# Designing a minibinder against a Prevotellaceae helicase-associated domain

How does a small protein grip a surface where arginines and lysines lie among acidic, polar and greasy side chains? It must cover the hydrophobic patches while repaying each polar group for the water it displaces. That is the problem at this largely helical site on a helicase-associated domain-containing protein from Prevotellaceae.

Target sequence: MTQDERWMTKYNEVVEFIESNHRNPSKHRIEEHDMLNWLKANRKRMNAGELKPERVELFNRLLAMCEQHKHINQWK

The starting binder has 92 residues: SLRAELERIRDELIERVTDLIGILFFDLDTLDGGPDSPNVREVEEKKARLNRIKDILYNGPLSAETLREVRRMIDDVARGMRERAIRRAAAQ

Modelled complex:
Amino acid sequence: MTQDERWMTKYNEVVEFIESNHRNPSKHRIEEHDMLNWLKANRKRMNAGELKPERVELFNRLLAMCEQHKHINQWK
Amino acid sequence: SLRAELERIRDELIERVTDLIGILFFDLDTLDGGPDSPNVREVEEKKARLNRIKDILYNGPLSAETLREVRRMIDDVARGMRERAIRRAAAQ
């Protein structure tokens, strides 16, 4: 398994989680922590200009999905 | 107040754990190999320990005793991370 394959595996896991559960991973559920921490690590790397360009495109789409679900939760 | 002090310490520990987990994700990005690779397993085990610590910080009791134990647990993982970094540098 290559580094890129590992990254894509986690990316797909997080996307599938959000689409299936209609919410972002929660800091209060231990089984969801790895996804949440992966998101934080990649955001930090992207903000530092250190995320591979092909990953930036995918990650920005994922962040937009996350933001959409945060906005929905704030209405409640 | 005592509670405000404990909350501040908890938030500092959460930030420290989060930073360490980020380092481990970067470490994974330097490795080739599947989930059974010894290098990958070592990093994944450390991430799992830090995730359990983070769960205690978010969902566990807010007390001086708990925060002291959590700090000890974080220090233990961080020491293992430094030892791993030394081993990898020596192997190059």

Nothing here is measured: the structures are computed, and each effect on binding reflects how a structure predictor judges the interface. Every design mutates the template, meaning the best binder so far, and is compared with it.

## Design 1: D19F and D55E

Q: Binder D19, in helix 1, forms a salt bridge with target K44, while D55, in helix 2, rests against target I30. What do D19F and D55E do together?

A: The design is predicted to bind worse, so the template stays. The model cannot place it reliably. Phenylalanine cannot form the salt bridge, a plausible cost, but the longer glutamate may contribute too.

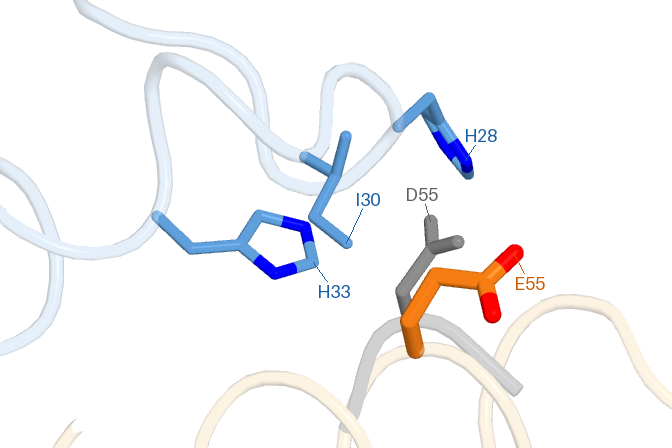
D55E near target H28, I30 and H33, with the old side chain gray, the new one orange and target residues blue. These views use one predicted model apiece and draw its polar contacts as dashes; the description keeps to bonds found in a majority of the models.

## Design 2: Y58E

Q: Binder Y58, in helix 2, lies against target K27. How does Y58E fare?

A: It underperforms in silico and is dropped. Its position on the target is uncertain. Glutamate could in principle pair with lysine, but a ring covering the lysine's hydrocarbon stem may be worth more.

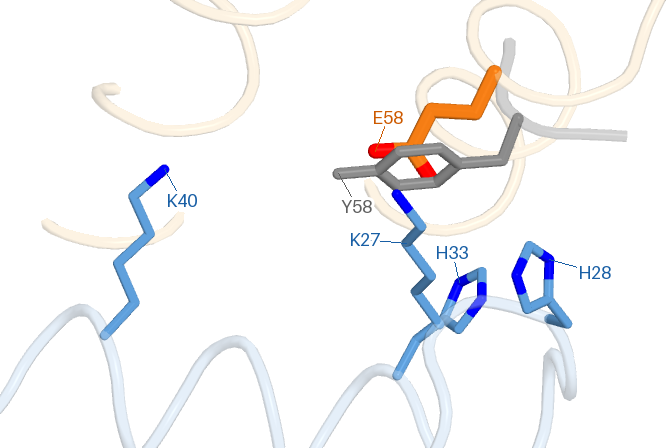
Y58E with target K27, H28, H33 and K40.

## Design 3: D19E and K47E

Q: Binder D19 pairs with target K44, and binder K47, in helix 2, with target D34. What follows from D19E and K47E?

A: The mutations are expected to reduce affinity, and neither is kept. No dependable complex emerges. The charge reversal at 47 would set acid against acid, a likely penalty, though D19E may also disturb its own salt bridge.

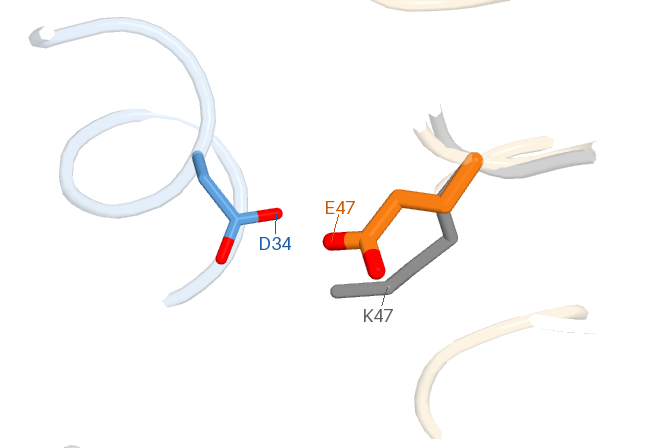
K47E and target D34, with the variant overlaid on the template's pose.

## Design 4: L28A and G33K

Q: Binder L28, in helix 1, touches target R6 and hydrogen-bonds to it through the backbone. Binder G33, in the following loop, makes backbone hydrogen bonds to target M1 and R6. What about L28A with G33K?

A: The modelled interaction gets much weaker, and the template stands. The binding geometry is unresolved. Alanine offers less surface, while lysine restricts the backbone and brings positive charge near an arginine. Either could be responsible.

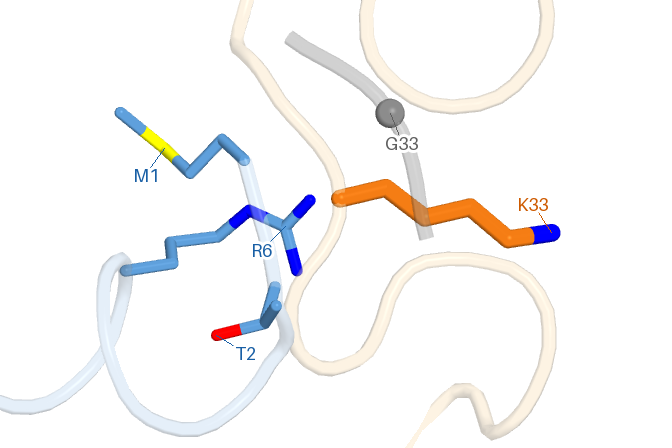
G33K superimposed on the template's pose, with target M1, T2 and R6.

## Design 5: L28M

Q: L28M alone swaps the binder leucine beside target R6 for an unbranched hydrophobic residue. What is the effect?

A: This mutation is expected to hurt and is discarded. The model settles on no trustworthy arrangement. Methionine retains the backbone carbonyl, so leucine's particular shape probably matters.

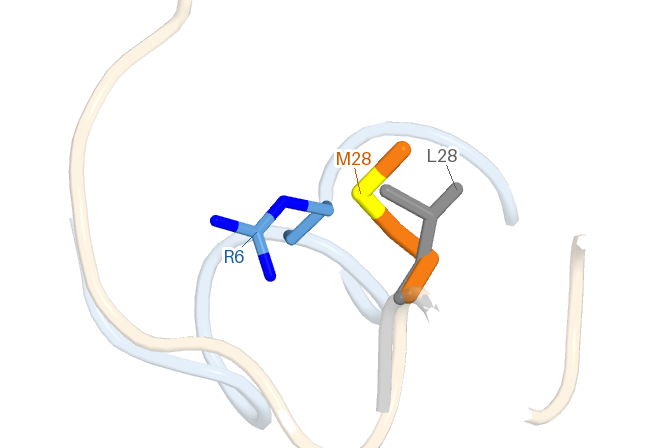
L28M beside target R6.

## Design 6: F26L and L28I

Q: In binder helix 1, F26 leans on target R45 and L28 on target R6. How do F26L and L28I compare?

A: The pair underperforms in silico, leaving the template unchanged. Docking is uncertain. Isoleucine branches closer to the backbone than leucine and may fit poorly, but its effect cannot be separated from that of F26L.

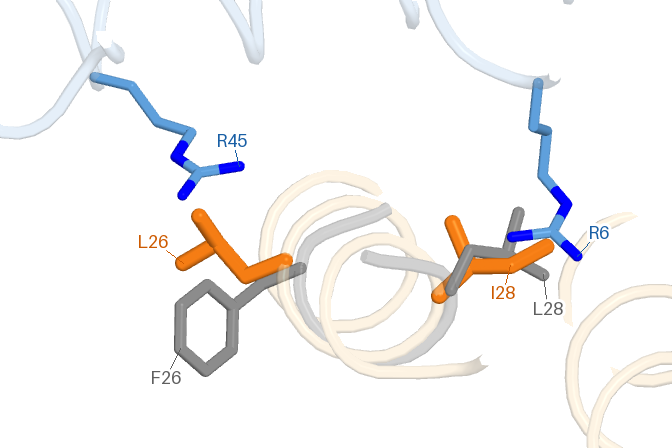
L28I and F26L with target R6 and R45.

## Design 7: D32L

Q: Binder D32, in the loop, only grazes target M1, T2, Q3 and R6. What does D32L do?

A: The design is predicted to bind far worse and is set aside. It has no reliable placement, and aspartate's faint contacts do not explain so large an effect. Perhaps branched leucine suits the loop's shape poorly.

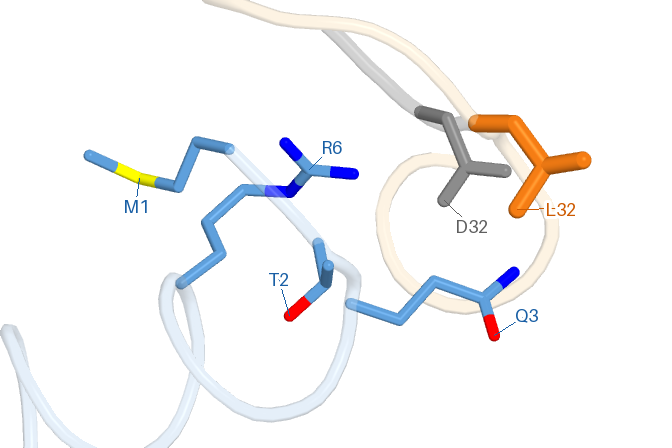
D32L near target M1, T2, Q3 and R6.

## Design 8: I21V and F26Q

Q: In binder helix 1, I21 touches target N37 and F26 touches target R45. What comes of I21V with F26Q?

A: Together they are expected to enhance affinity, and this becomes the template. V21 still meets target N37, and Q26 still lies along target R45. A polar amide may suit the arginine's surroundings, but the contacts are unchanged and neither mutation can claim the credit.

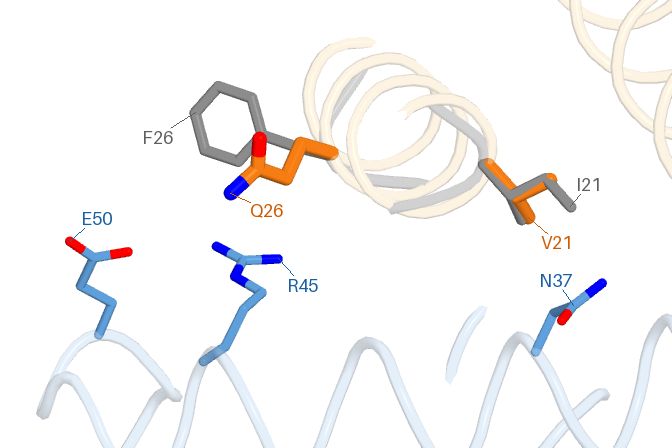
F26Q and I21V with target N37, R45 and E50.

## Design 9: L28F and D55N

Q: Binder L28 adjoins target R6, and binder D55 adjoins target I30. L28F adds a ring and D55N removes a charge. What is the result?

A: The modelled interaction weakens sharply, so both are dropped. No convincing complex forms in the prediction. The ring may crowd the arginine, although losing the acid could also matter.

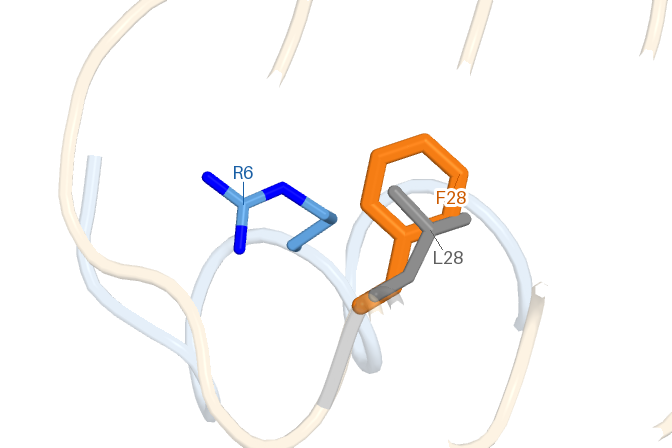
L28F next to target R6.

## Design 10: D55A

Q: D55A alone trims the binder aspartate that sits against target I30. How does it fare?

A: It is expected to reduce affinity and is not kept. A55 still touches target I30, but binder N59 loses its hydrogen bonds to the backbone and side chain of target H28. Aspartate may help hold that neighbouring polar contact in place.

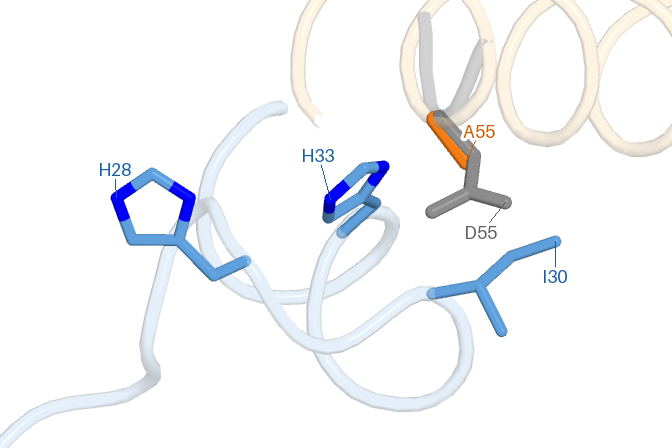
D55A with target H28, I30 and H33.

## Design 11: R52Q and N59H

Q: In binder helix 2, R52 rests on target I30 and N59 hydrogen-bonds to target H28. What do R52Q and N59H bring?

A: The design is predicted to bind worse, and the template stays. Q52 scarcely reaches target I30, while H59 touches target H28 without hydrogen bonding. Binder N51 also loses a backbone hydrogen bond to target H33. Both mutations plausibly loosen this edge of the interface.

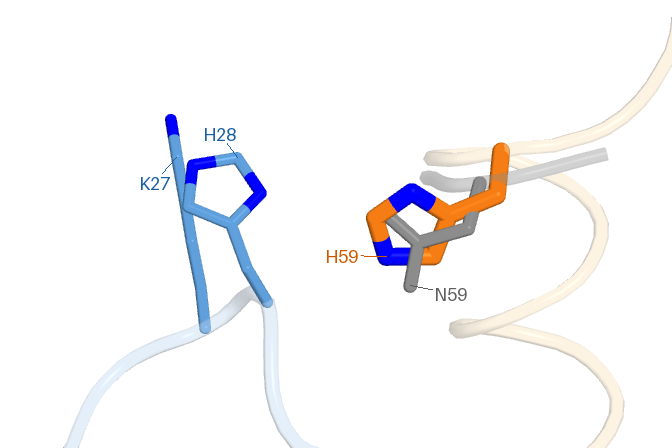
N59H with target K27 and H28.

## Design 12: Q26L and D32G

Q: Binder Q26 contacts target R45, and in this template binder D32 hydrogen-bonds to the backbone of target Q3. What happens with Q26L and D32G?

A: The pair underperforms badly in silico and is discarded. Its placement is unreliable. Glycine removes the side-chain contact and may make the loop too mobile, while leucine may suit the arginine less well.

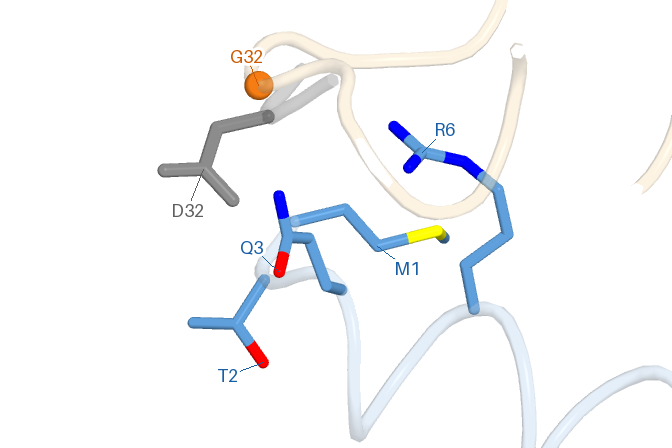
D32G near target M1, T2, Q3 and R6.

## Design 13: R84F

Q: Binder R84, in helix 3, has no lasting contact with the target. Does R84F matter?

A: It is expected to hurt, so arginine stays. F84 makes no persistent contact either, and binder E44 is no longer close to the like-charged target D34, which should be a relief. The contacts do not explain this outcome.

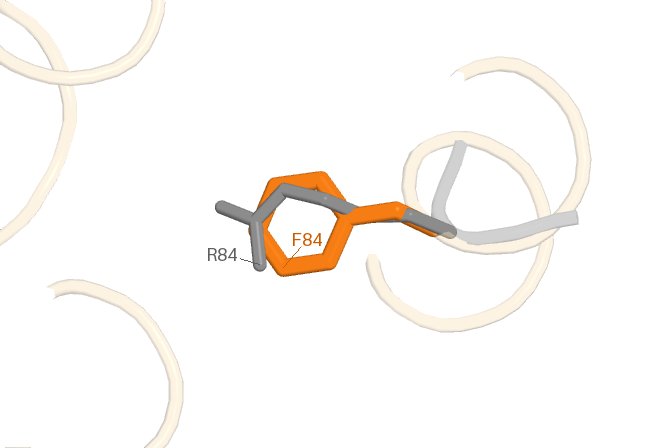
R84F, with no target residue near enough to draw.

## Design 14: K54Q

Q: Binder K54, in helix 2, hydrogen-bonds to target N37 and lies near target K40. What does K54Q change?

A: The modelled interaction gets much stronger, making this the new template. Q54 preserves the hydrogen bond to target N37 without placing a positive charge beside target K40. Relief of that repulsion is the likely reason.

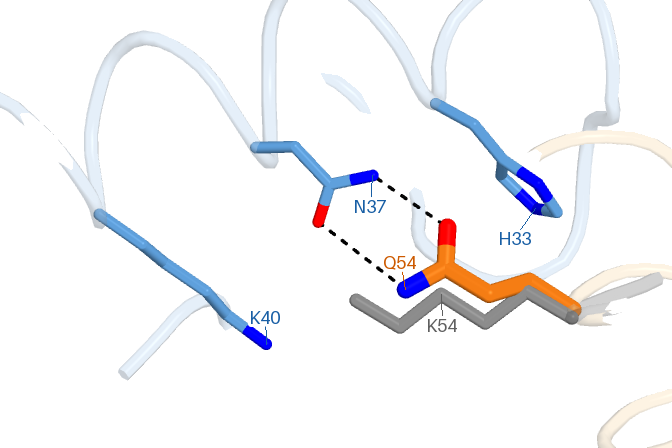
K54Q with target H33, N37 and K40.

## Design 15: F25Q and Q26W

Q: Binder F25, in helix 1, covers target N37, W38 and A41, while binder Q26 meets target R45. How do F25Q and Q26W perform?

A: They are expected to reduce affinity greatly and are not carried forward. Q25 touches target W38 and A41 but loses N37, and W26 lies against target R45. Putting an amide on a largely hydrophobic patch is probably costly, though the bulky tryptophan may share the blame.

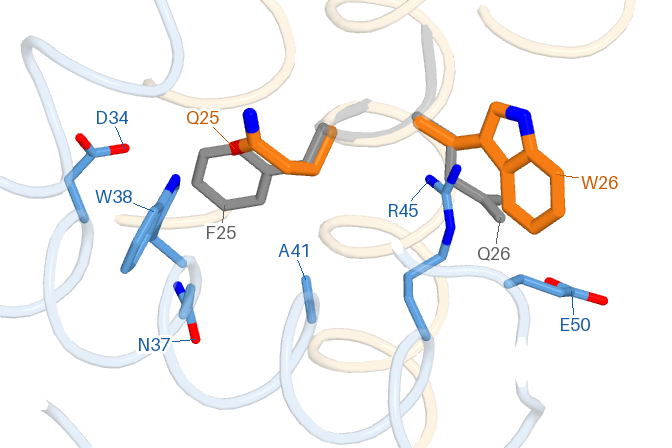
F25Q and Q26W with target D34, N37, W38, A41, R45 and E50.

## Design 16: L28Y

Q: Binder L28 meets target R6 through both side chain and backbone. What does L28Y do?

A: The design is predicted to bind much worse, so leucine remains. Y28 touches target R6, but the backbone hydrogen bond is gone. Binder T30 replaces D29 in making a backbone hydrogen bond to target Q3, and binder R52 leaves target I30. The ring seems to shift the end of helix 1, consistent with a position sensitive to shape.

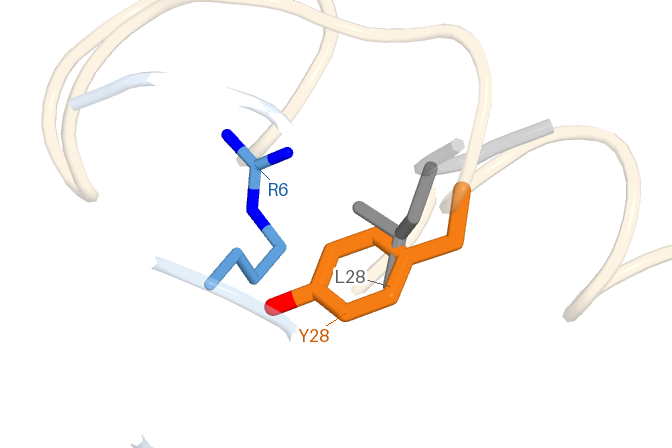
L28Y beside target R6.

## Design 17: V21I and D32M

Q: Binder V21 touches target N37, and binder D32 hydrogen-bonds to the backbone of target Q3. What follows from V21I, the original residue, with D32M?

A: This design outperforms the template in silico and replaces it. I21 still meets target N37, and M32 settles against target T2 and Q3. The gain comes despite losing hydrogen bonds from binder D29 to target Q3 and from binder N59 to the target H28 side chain. Flexible methionine may fit where leucine, on an earlier template, does not, but V21I could also contribute.

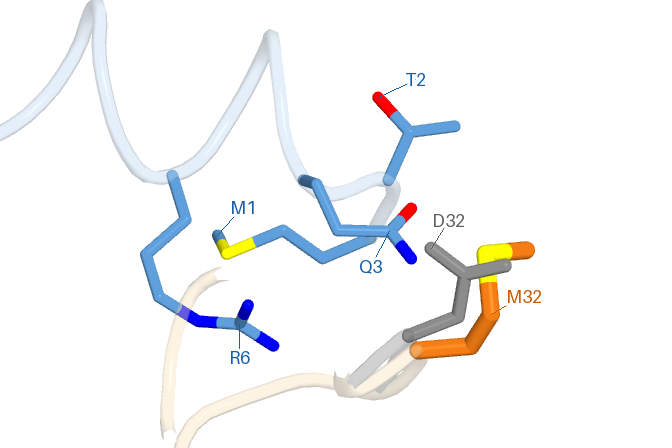
D32M with target M1, T2, Q3 and R6.

## Design 18: D19Q

Q: Binder D19 forms a salt bridge with target K44. What is the effect of D19Q alone?

A: The mutation is expected to hurt severely and is dropped. The model finds no credible pose. A neutral amide cannot replace the charge pair, and since D19E also appears in a weaker design, length may matter as well.

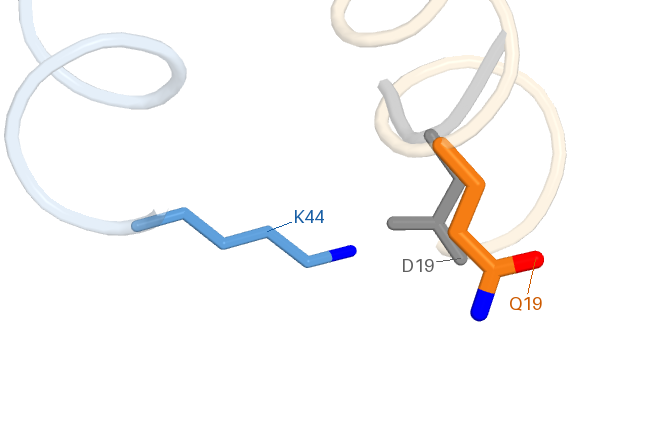
D19Q and target K44, with the variant laid over the template's pose.

## The resulting binder

Design 17 is the best overall: SLRAELERIRDELIERVTDLIGILFQDLDTLMGGPDSPNVREVEEKKARLNRIQDILYNGPLSAETLREVRRMIDDVARGMRERAIRRAAAQ

It differs from the start by F26Q, D32M and K54Q, is predicted to bind far better, and has a confidently modelled interface.

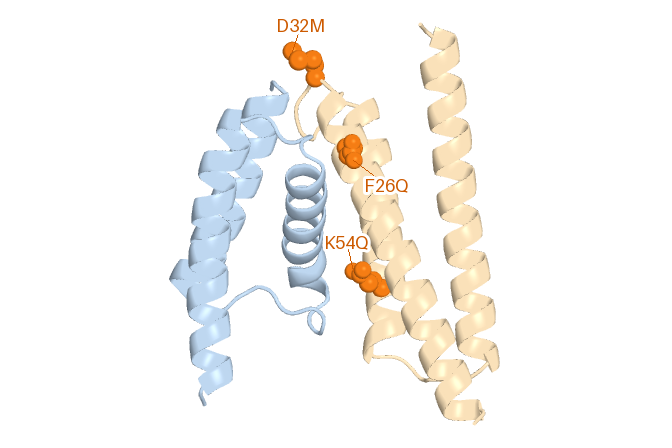
The whole final complex, with the target pale blue, the binder pale orange and side chains that differ from the start as orange spheres.

## What this target wants

The predictions favor matched charges: binder D19 against target K44, binder K47 against target D34, and binder D29, never mutated here, against target R45 and R55. Beside target K40, they favor neutral Q54, which still hydrogen-bonds to target N37. This is the clearest gain from a single mutation.

For packing, they favor the binder's aromatic F25 over target N37, W38 and A41, and its Y58 against target K27 and H33. Binder I21 and N51 also meet target N37. Binder D55 sits on target I30 and appears to support binder N59's bond to the target H28 backbone. Binder Q26 and M32 belong to improved designs, though neither is tested alone.

Around target R6, the predictions favor keeping the backbone hydrogen bonds of binder L28, L31 and G33, with leucine at 28 preferred over every replacement tried. They argue against neutralizing binder D19, placing like charges face to face, trimming D55, putting leucine at 32 or forcing a ring into position 28.